Q: The target is a response regulator transcription factor from the Terrabacteria group: MSIPQPSLDRAPRPVSPAPLRVIVADAYAATRDVIEQVLAGERRFSVVGTAATLEETLHLLEESEPDILLVDPWLSGPAGLPACLAAKQFRPHLLLVALLPDEREDYRRAAQAVGADAALQKRQIARRLVSTLQDVLRTRRQ

The starting nanobody, numbered sequentially like the target, is: DVQLVESGGGLVQPGGSLRLSCAASESISSFIALAWYRQGPGEQRELVAVIYINGDTNYADSVKGRFTISRDNAKNMVYLLMSNLRPEDTAVYYCNRPAHTPWGQGTQVTVSS

Computed backbone of the complex, before any changes:
Amino acid sequence: MSIPQPSLDRAPRPVSPAPLRVIVADAYAATRDVIEQVLAGERRFSVVGTAATLEETLHLLEESEPDILLVDPWLSGPAGLPACLAAKQFRPHLLLVALLPDEREDYRRAAQAVGADAALQKRQIARRLVSTLQDVLRTRRQ
Amino acid sequence: DVQLVESGGGLVQPGGSLRLSCAASESISSFIALAWYRQGPGEQRELVAVIYINGDTNYADSVKGRFTISRDNAKNMVYLLMSNLRPEDTAVYYCNRPAHTPWGQGTQVTVSS
């Protein structure tokens, strides 16, 4: 028995559309916990899975049909970059937000290389995660 | 429910070559990744090679330059071409989708002089 999935509908919805499905992929539990805590207060988003490894991330992408992937591009070292590119081809409507360490310079280039729709420093998750997601969604609805 | 059946293993001398095959019971064209793993005696299963839906590949450092993973979506097959084999490559080799169960029986590769 399959569980119905919320989906992003192109037609206008009533007052309470189904939440967007979010996967969080980061090696550190503290990062995953902060994201879950921040999004728990937001009706628009639902964290449907978390992953600590690249393999878990790929599994969730196939099994949970997410709308949004929040991912550290180096999750399992250099192998994470090709996996991010594959994820975008696998789900062309997937919104990918790269989670960057506090040092930004080299990591900003990597986010562009994986085709991220946005990038977010991990230290700014509590302050900027929701606004980052709102901006990405606004841009993609055009 | 996808069954993945490994074959092509055998006994080979150091420096030799083998091609492993993995036959899928269903279409593999929509799978994001397919991979080969191996497990030596008394060891944990380790990732050897992965091929993604877009054709990109990645390899464990111990096999880079010697092993090549490929997929043939039309035949529902995944291959591992192994060359310049070493005794430390001796293992049971498994094909699977990352983080999926069940595992197949695997195919034994033995590299011995």
């Amino acid at each position: 028995m399959s569980i119905p999935q919320p989906s992003l509908d192109r037609a206008p919805r009533p007052v309470s559309p189904a939440p967007l499905r979010v996967i969080v992929a980061d090696a550190y539990a503290a990062t995953r916990d902060v994201i879950e805590q921040v999004l728990a207060g937001e009706r628009r988003f639902s964290v449907v899975g978390t992953a600590a490894t690249l393999e878990e991330t790929l599994h969730l992408l196939e099994e949970s049909e997410p709308d949004i992937l929040l991912v550290d591009p180096w999750l399992s070292g250099p192998a994470g970059l090709p996996a991010c590119l594959a994820a975008k081809q696998f789900r062309p409507h997937l919104l990918l937000v790269a989670l960057l360490p506090d040092e930004r310079e080299d990591y900003r280039r990597a986010a562009q290389a994986v085709g991220a729709d946005a990038a977010l420093q991990k230290r700014q998750i509590a302050r900027r995660l929701v606004s980052t997601l709102q901006d990405v969604l606004r841009t993609r609805r055009q | 429910d996808v069954q993945l059946v490994e074959s092509g293993g055998g006994l080979v001398q150091p420096g030799g070559s083998l091609r492993l095959s993995c036959a899928a019971s269903e279409s593999i064209s929509s799978f994001i990744a397919l991979a080969w793993y191996r497990q030596g005696p008394g060891e944990q299963r380790e990732l050897v090679a992965v091929i993604y839906i877009n054709g990109d590949t990645n390899y464990a450092d111990s096999v880079k330059g010697r092993f090549t993973i490929s997929r043939d979506n039309a035949k529902n097959m995944v291959y591992l071409l192994m060359s310049n084999l070493r005794p430390e490559d001796t293992a049971v080799y498994y094909c699977n989708r990352p983080a999926h169960t069940p595992w197949g029986q695997g195919t034994q590769v033995t590299v011995s002089s």

A: Every structure and binding effect here is a prediction from modelled interfaces, not a measurement.

Q: Characterise the effect of the binder replacement Y52I on binding.

A: Predicted binding suffers badly. In CDR2, Tyr52 rests against the target's Leu58, Pro82, Ala83 and Ala86. With isoleucine the binder cannot be placed reliably, suggesting that this nonpolar patch needs a broad ring.

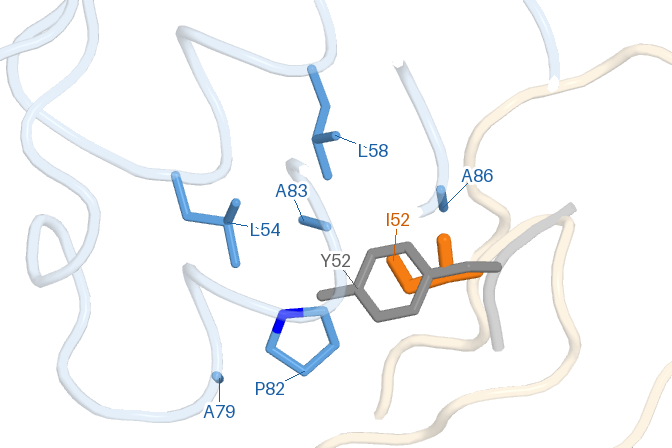
Y52I near target Leu58, Pro82 and Ala86, with the old side chain gray, the new orange and target residues blue. Dashes in these pictures mark polar contacts in a single prediction; the text follows the consensus of the predictions, so the two can differ.

Q: What does P98S do to target engagement?

A: Engagement is probably much weaker. Pro98 in CDR3 lies against the target's Glu55 and Leu58, whereas serine yields no dependable complex. Proline may supply both a snug fit and loop stiffness.

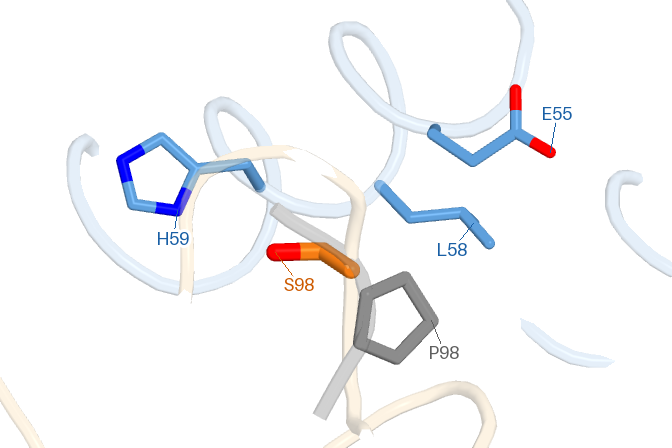
P98S beside target Glu55, Leu58 and His59.

Q: Does the A99F/H100S candidate gain or lose affinity?

A: It is predicted to lose heavily. In CDR3, Ala99 touches target Glu55 and His59, and both its backbone and His100 hydrogen-bond to that histidine. The candidate's placement is uncertain, and either added bulk or the missing imidazole could be responsible.

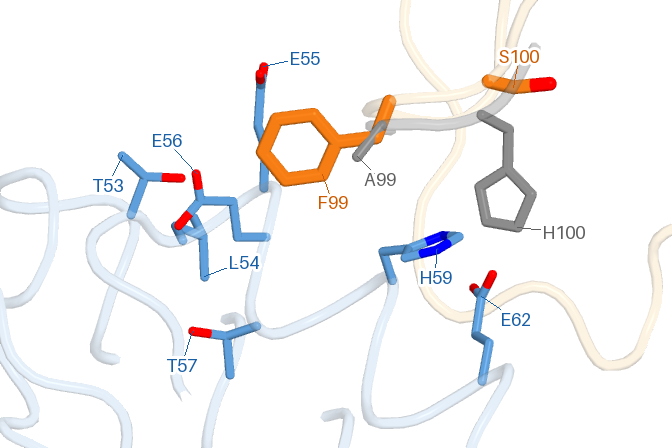
A99F/H100S near target Glu55, His59 and Glu62.

Q: Is P98K/A99Q tolerated without loss of affinity?

A: No, a large loss is expected. Two compact CDR3 residues that fit against target Glu55, Leu58 and His59 become long and flexible, and no convincing complex emerges. Their effects cannot be separated.

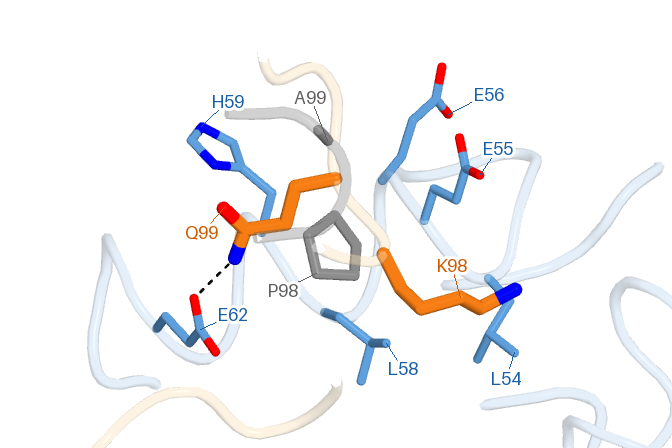
P98K/A99Q near target Glu55, Leu58 and His59.

Q: True or false: A33Y/D56L would boost affinity.

A: False; predicted affinity plunges. Ala33 in CDR1 only grazes target Leu58 and Glu62, as Asp56 in CDR2 does Pro82 and Leu85. The binding arrangement becomes uncertain, so light contact need not mean spare room.

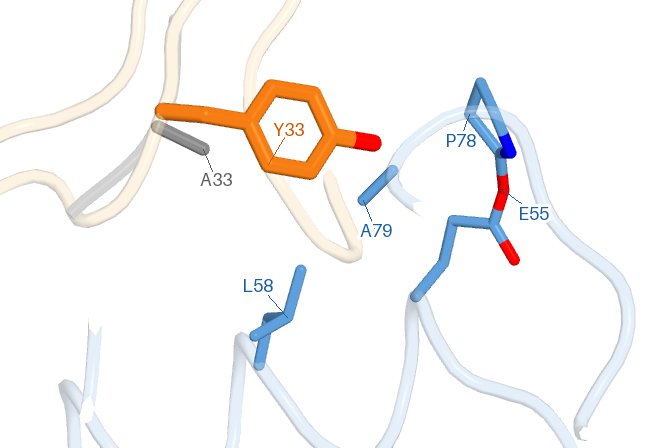
A33Y with target Glu55, Leu58 and Ala79.

Q: How does I32M/A99I affect binding?

A: Very unfavourably, by prediction. Ile32 in CDR1 nestles among target Leu58, Glu62, Ala86, Ala87 and Phe90, with a backbone hydrogen bond to Glu62. Making it more flexible while enlarging Ala99 beside target His59 leaves no trustworthy pose, and neither replacement can be singled out.

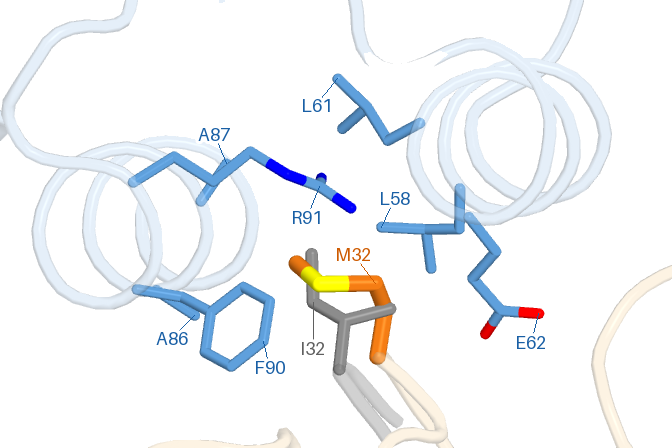
I32M among target Leu58, Ala86 and Phe90.

Q: Predict the consequence of I32T alone.

A: Probably far weaker engagement, with no reliable complex. Threonine is smaller and more polar than isoleucine, and likely fills the largely hydrophobic pocket around target Leu58 and Phe90 poorly.

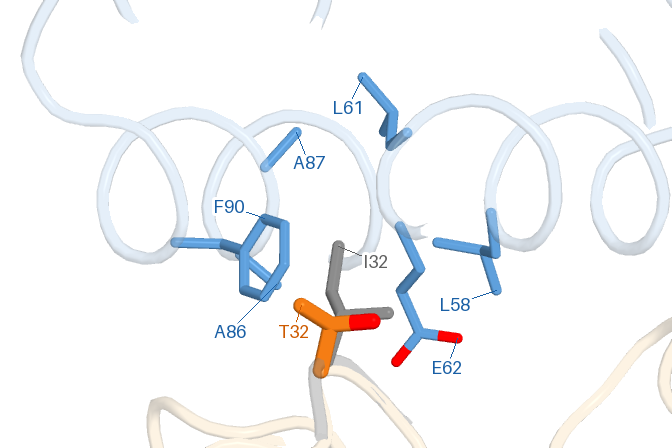
I32T laid onto the earlier design's pose, near target Leu58 and Phe90.

Q: Tell me whether Y52K/D56N gains or loses affinity.

A: It loses a great deal in the predictions, and its position is unresolved. Lysine brings charge to the nonpolar patch Tyr52 covered, a plausible cause, though neutralising the binder's peripheral Asp56 may contribute.

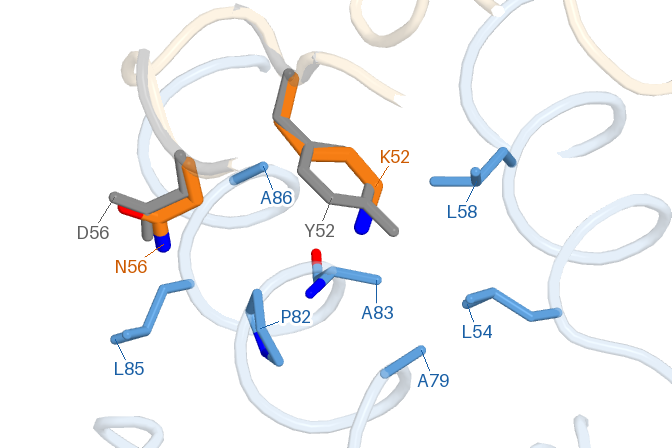
Y52K/D56N laid onto the earlier design's pose, near target Leu58, Pro82 and Leu85.

Q: Is Y52R tolerated?

A: No, computed affinity falls steeply, without a credible pose. Arginine is large and flat-tipped, but charged, and seems no substitute for an aromatic ring against target Leu58 and Pro82.

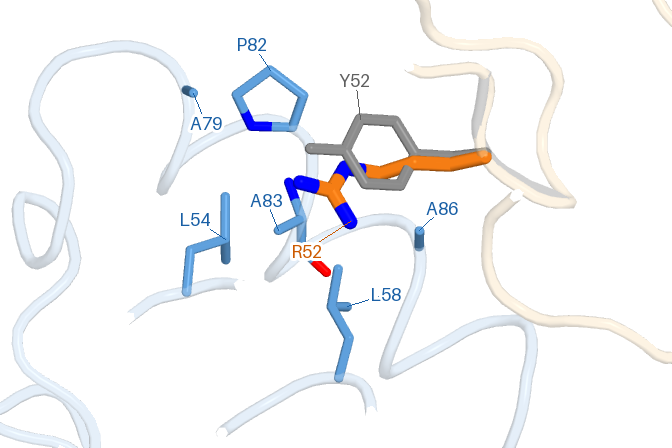
Y52R laid onto the earlier design's pose, near target Leu58, Pro82 and Ala86.

Q: True or false: A99R would raise affinity.

A: False; it is expected to drop sharply. Although the target's acidic Glu55 adjoins Ala99, arginine produces no settled complex. This CDR3 position may have room only for something small. The starting nanobody remains the working design.

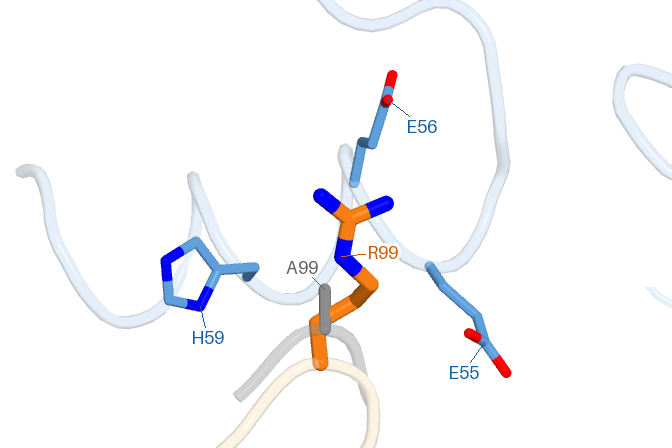
A99R beside target Glu55, Glu56 and His59.

Q: Characterise the effect of N58S.

A: Favourable: predicted binding improves. Asn58 in CDR2 presses on target Ala79, which serine only brushes. Meanwhile the binder's Ile32 gains contact with target Leu61, and its Ile53 with Ala86, so the shorter side chain may let the binder seat better. This becomes the working design.

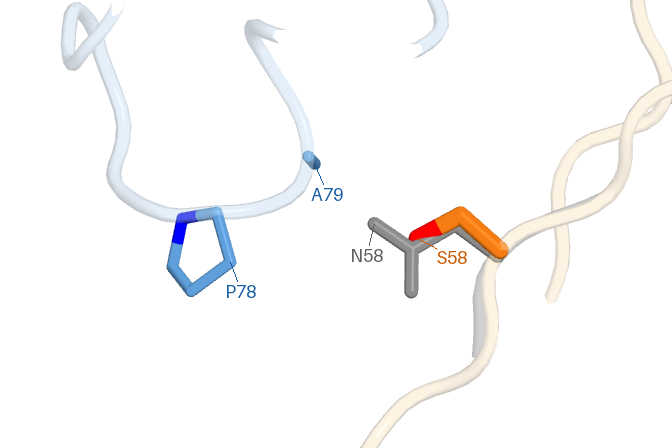
N58S beside target Pro78 and Ala79.

Q: What follows from P98R for engagement?

A: It is probably much weaker. Arginine forms a salt bridge with target Glu55, and the binder's Asn54 gains a hydrogen bond to Gln89. However, framework Tyr37 loses its hydrogen bond to Glu55, and Ile32 leaves target Ala86 and Phe90. The new ion pair apparently costs more valuable contacts.

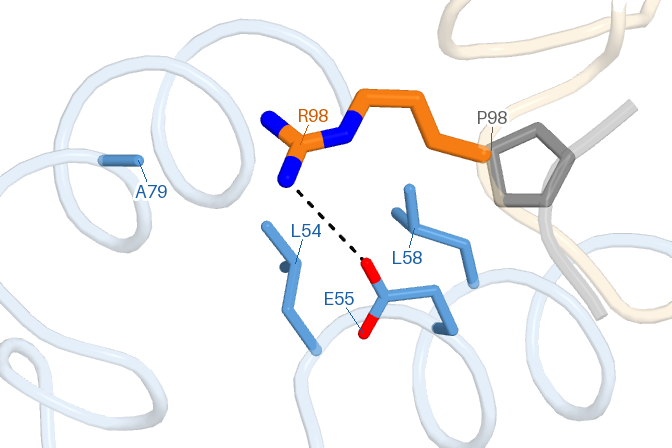
P98R near target Glu55 and Leu58.

Q: Does the I32L candidate gain or lose affinity?

A: It gains predicted affinity. Like isoleucine, leucine meets target Leu58, Leu61, Glu62, Ala86 and Phe90 and keeps the backbone hydrogen bond to Glu62. The contacts don't explain the gain, though leucine's branching may fit better. I32L joins N58S in the working design.

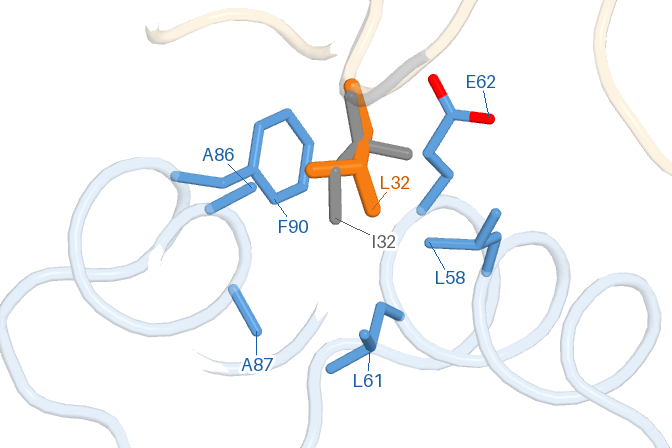
I32L among target Leu58, Leu61 and Phe90.

Q: Is T57K/P98L tolerated?

A: No, the modelled loss is severe. Thr57 in CDR2 only skims target Pro82, while Pro98 fits against Glu55 and Leu58. No firm pose results. Losing proline is the likelier cause given the earlier replacements there, but this pair cannot establish that.

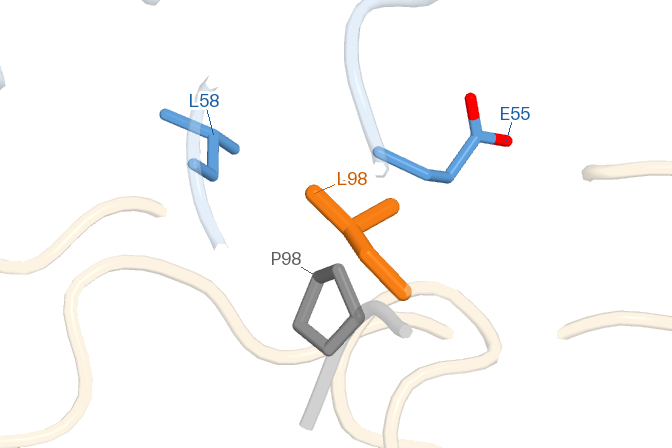
P98L beside target Glu55 and Leu58.

Q: True or false: L32I/Y52F would boost affinity.

A: False; computed affinity goes down, though the complex holds. Both positions keep their partners, with phenylalanine covering tyrosine's patch, while the binder's Ile53 shifts from target Phe90 to Gln89. Undoing I32L could account for the decline, so the value of tyrosine's hydroxyl remains open.

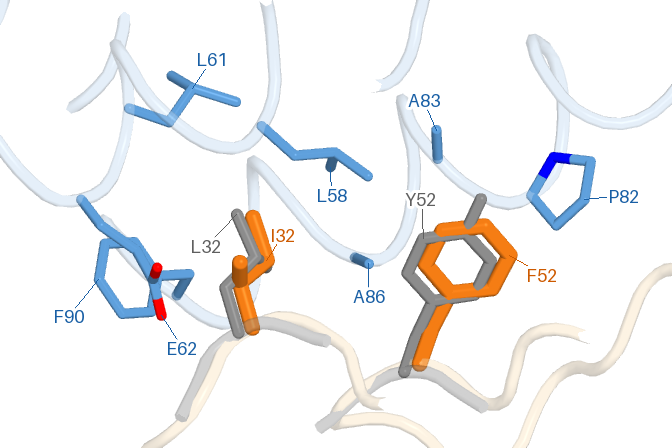
L32I/Y52F near target Leu58, Pro82 and Phe90.

Q: How does N54L/P98H affect binding?

A: Predicted binding suffers greatly. Asn54 in CDR2 leans on target Ala86, and Pro98 on Glu55 and Leu58. With both replaced, the binder finds no clear placement. Proline's loss is again suspect, but is not isolated.

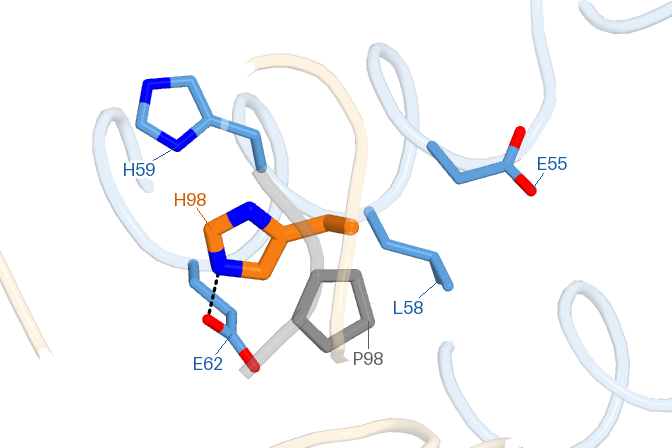
P98H near target Glu55, Leu58 and His59.

Q: Predict the consequence of A33S/H100R.

A: Probably stronger engagement. In the working design, His100 hydrogen-bonds to target Glu63. Arginine instead forms salt bridges with Glu62 and Glu63 and hydrogen-bonds to His59, its reach and charge suiting this acidic stretch. Ser33 still grazes target Leu58 but no longer Glu62. Arginine looks the likelier contributor, although neither replacement appears alone. Both enter the working design.

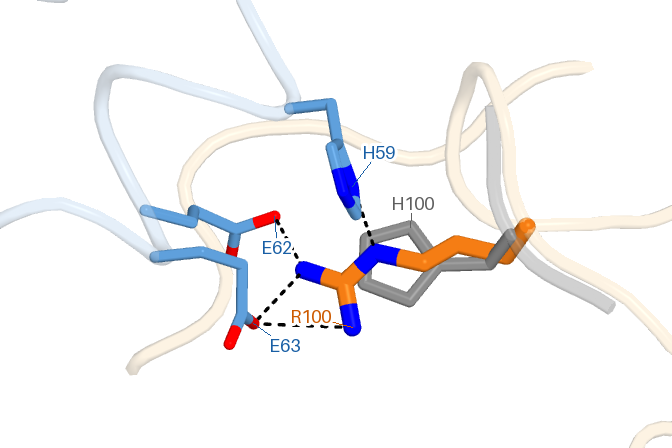
H100R with target His59, Glu62 and Glu63.

Q: Does L32V gain or lose affinity?

A: It is expected to lose substantially, and no dependable complex forms. Valine is hydrophobic but shorter than leucine, and may underfill the pocket lined by target Leu58, Leu61 and Phe90. Together with threonine, it suggests that size matters here.

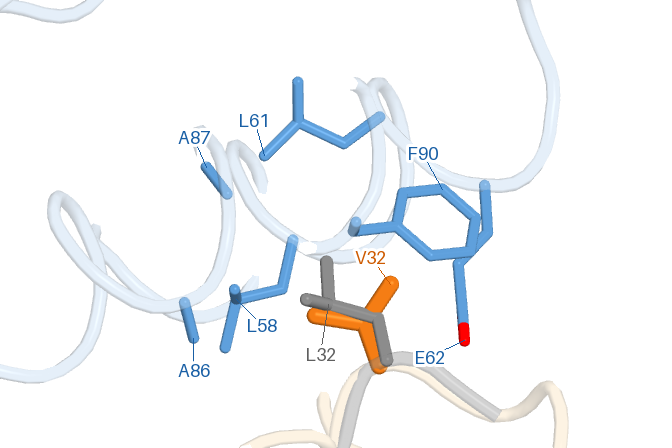
L32V among target Leu58, Leu61 and Phe90.

Q: Which design is best overall?

A: The one carrying I32L/A33S/N58S/H100R, which has a confidently modelled interface and is predicted to bind far better than the start: DVQLVESGGGLVQPGGSLRLSCAASESISSFLSLAWYRQGPGEQRELVAVIYINGDTSYADSVKGRFTISRDNAKNMVYLLMSNLRPEDTAVYYCNRPARTPWGQGTQVTVSS

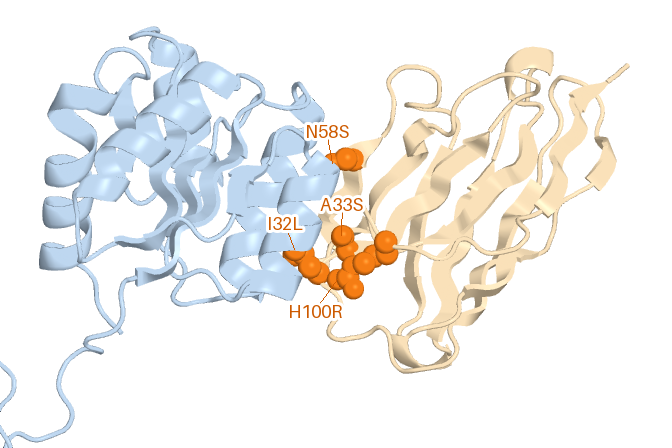
The whole final complex, with the target pale blue, the binder pale orange and side chains that differ from the start as orange spheres.

Q: What does this target want from a binder?

A: The predictions favour nonpolar cover for its helical surface around Leu58, Pro82, Ala86 and Phe90. That means leucine at binder position 32, with isoleucine second, and an aromatic ring at 52, tyrosine being the best supported. Serine is preferred to asparagine at 58, and in the final model it hydrogen-bonds to the backbone of target Ala79.

Along the polar side, they favour keeping the binder's compact Pro98 and Ala99 against target Glu55, Leu58 and His59, with Tyr37 hydrogen-bonded to Glu55. Positive charge appears to belong on the binder's Arg97, which pairs with target Glu62, and Arg100, which reaches Glu62 and Glu63.

The predictions argue against shrinking binder position 32, losing the ring at 52, replacing Pro98 or enlarging Ala99. A nearby glutamate is not reason enough for an arginine: a salt bridge seems to help only when the surrounding packing survives.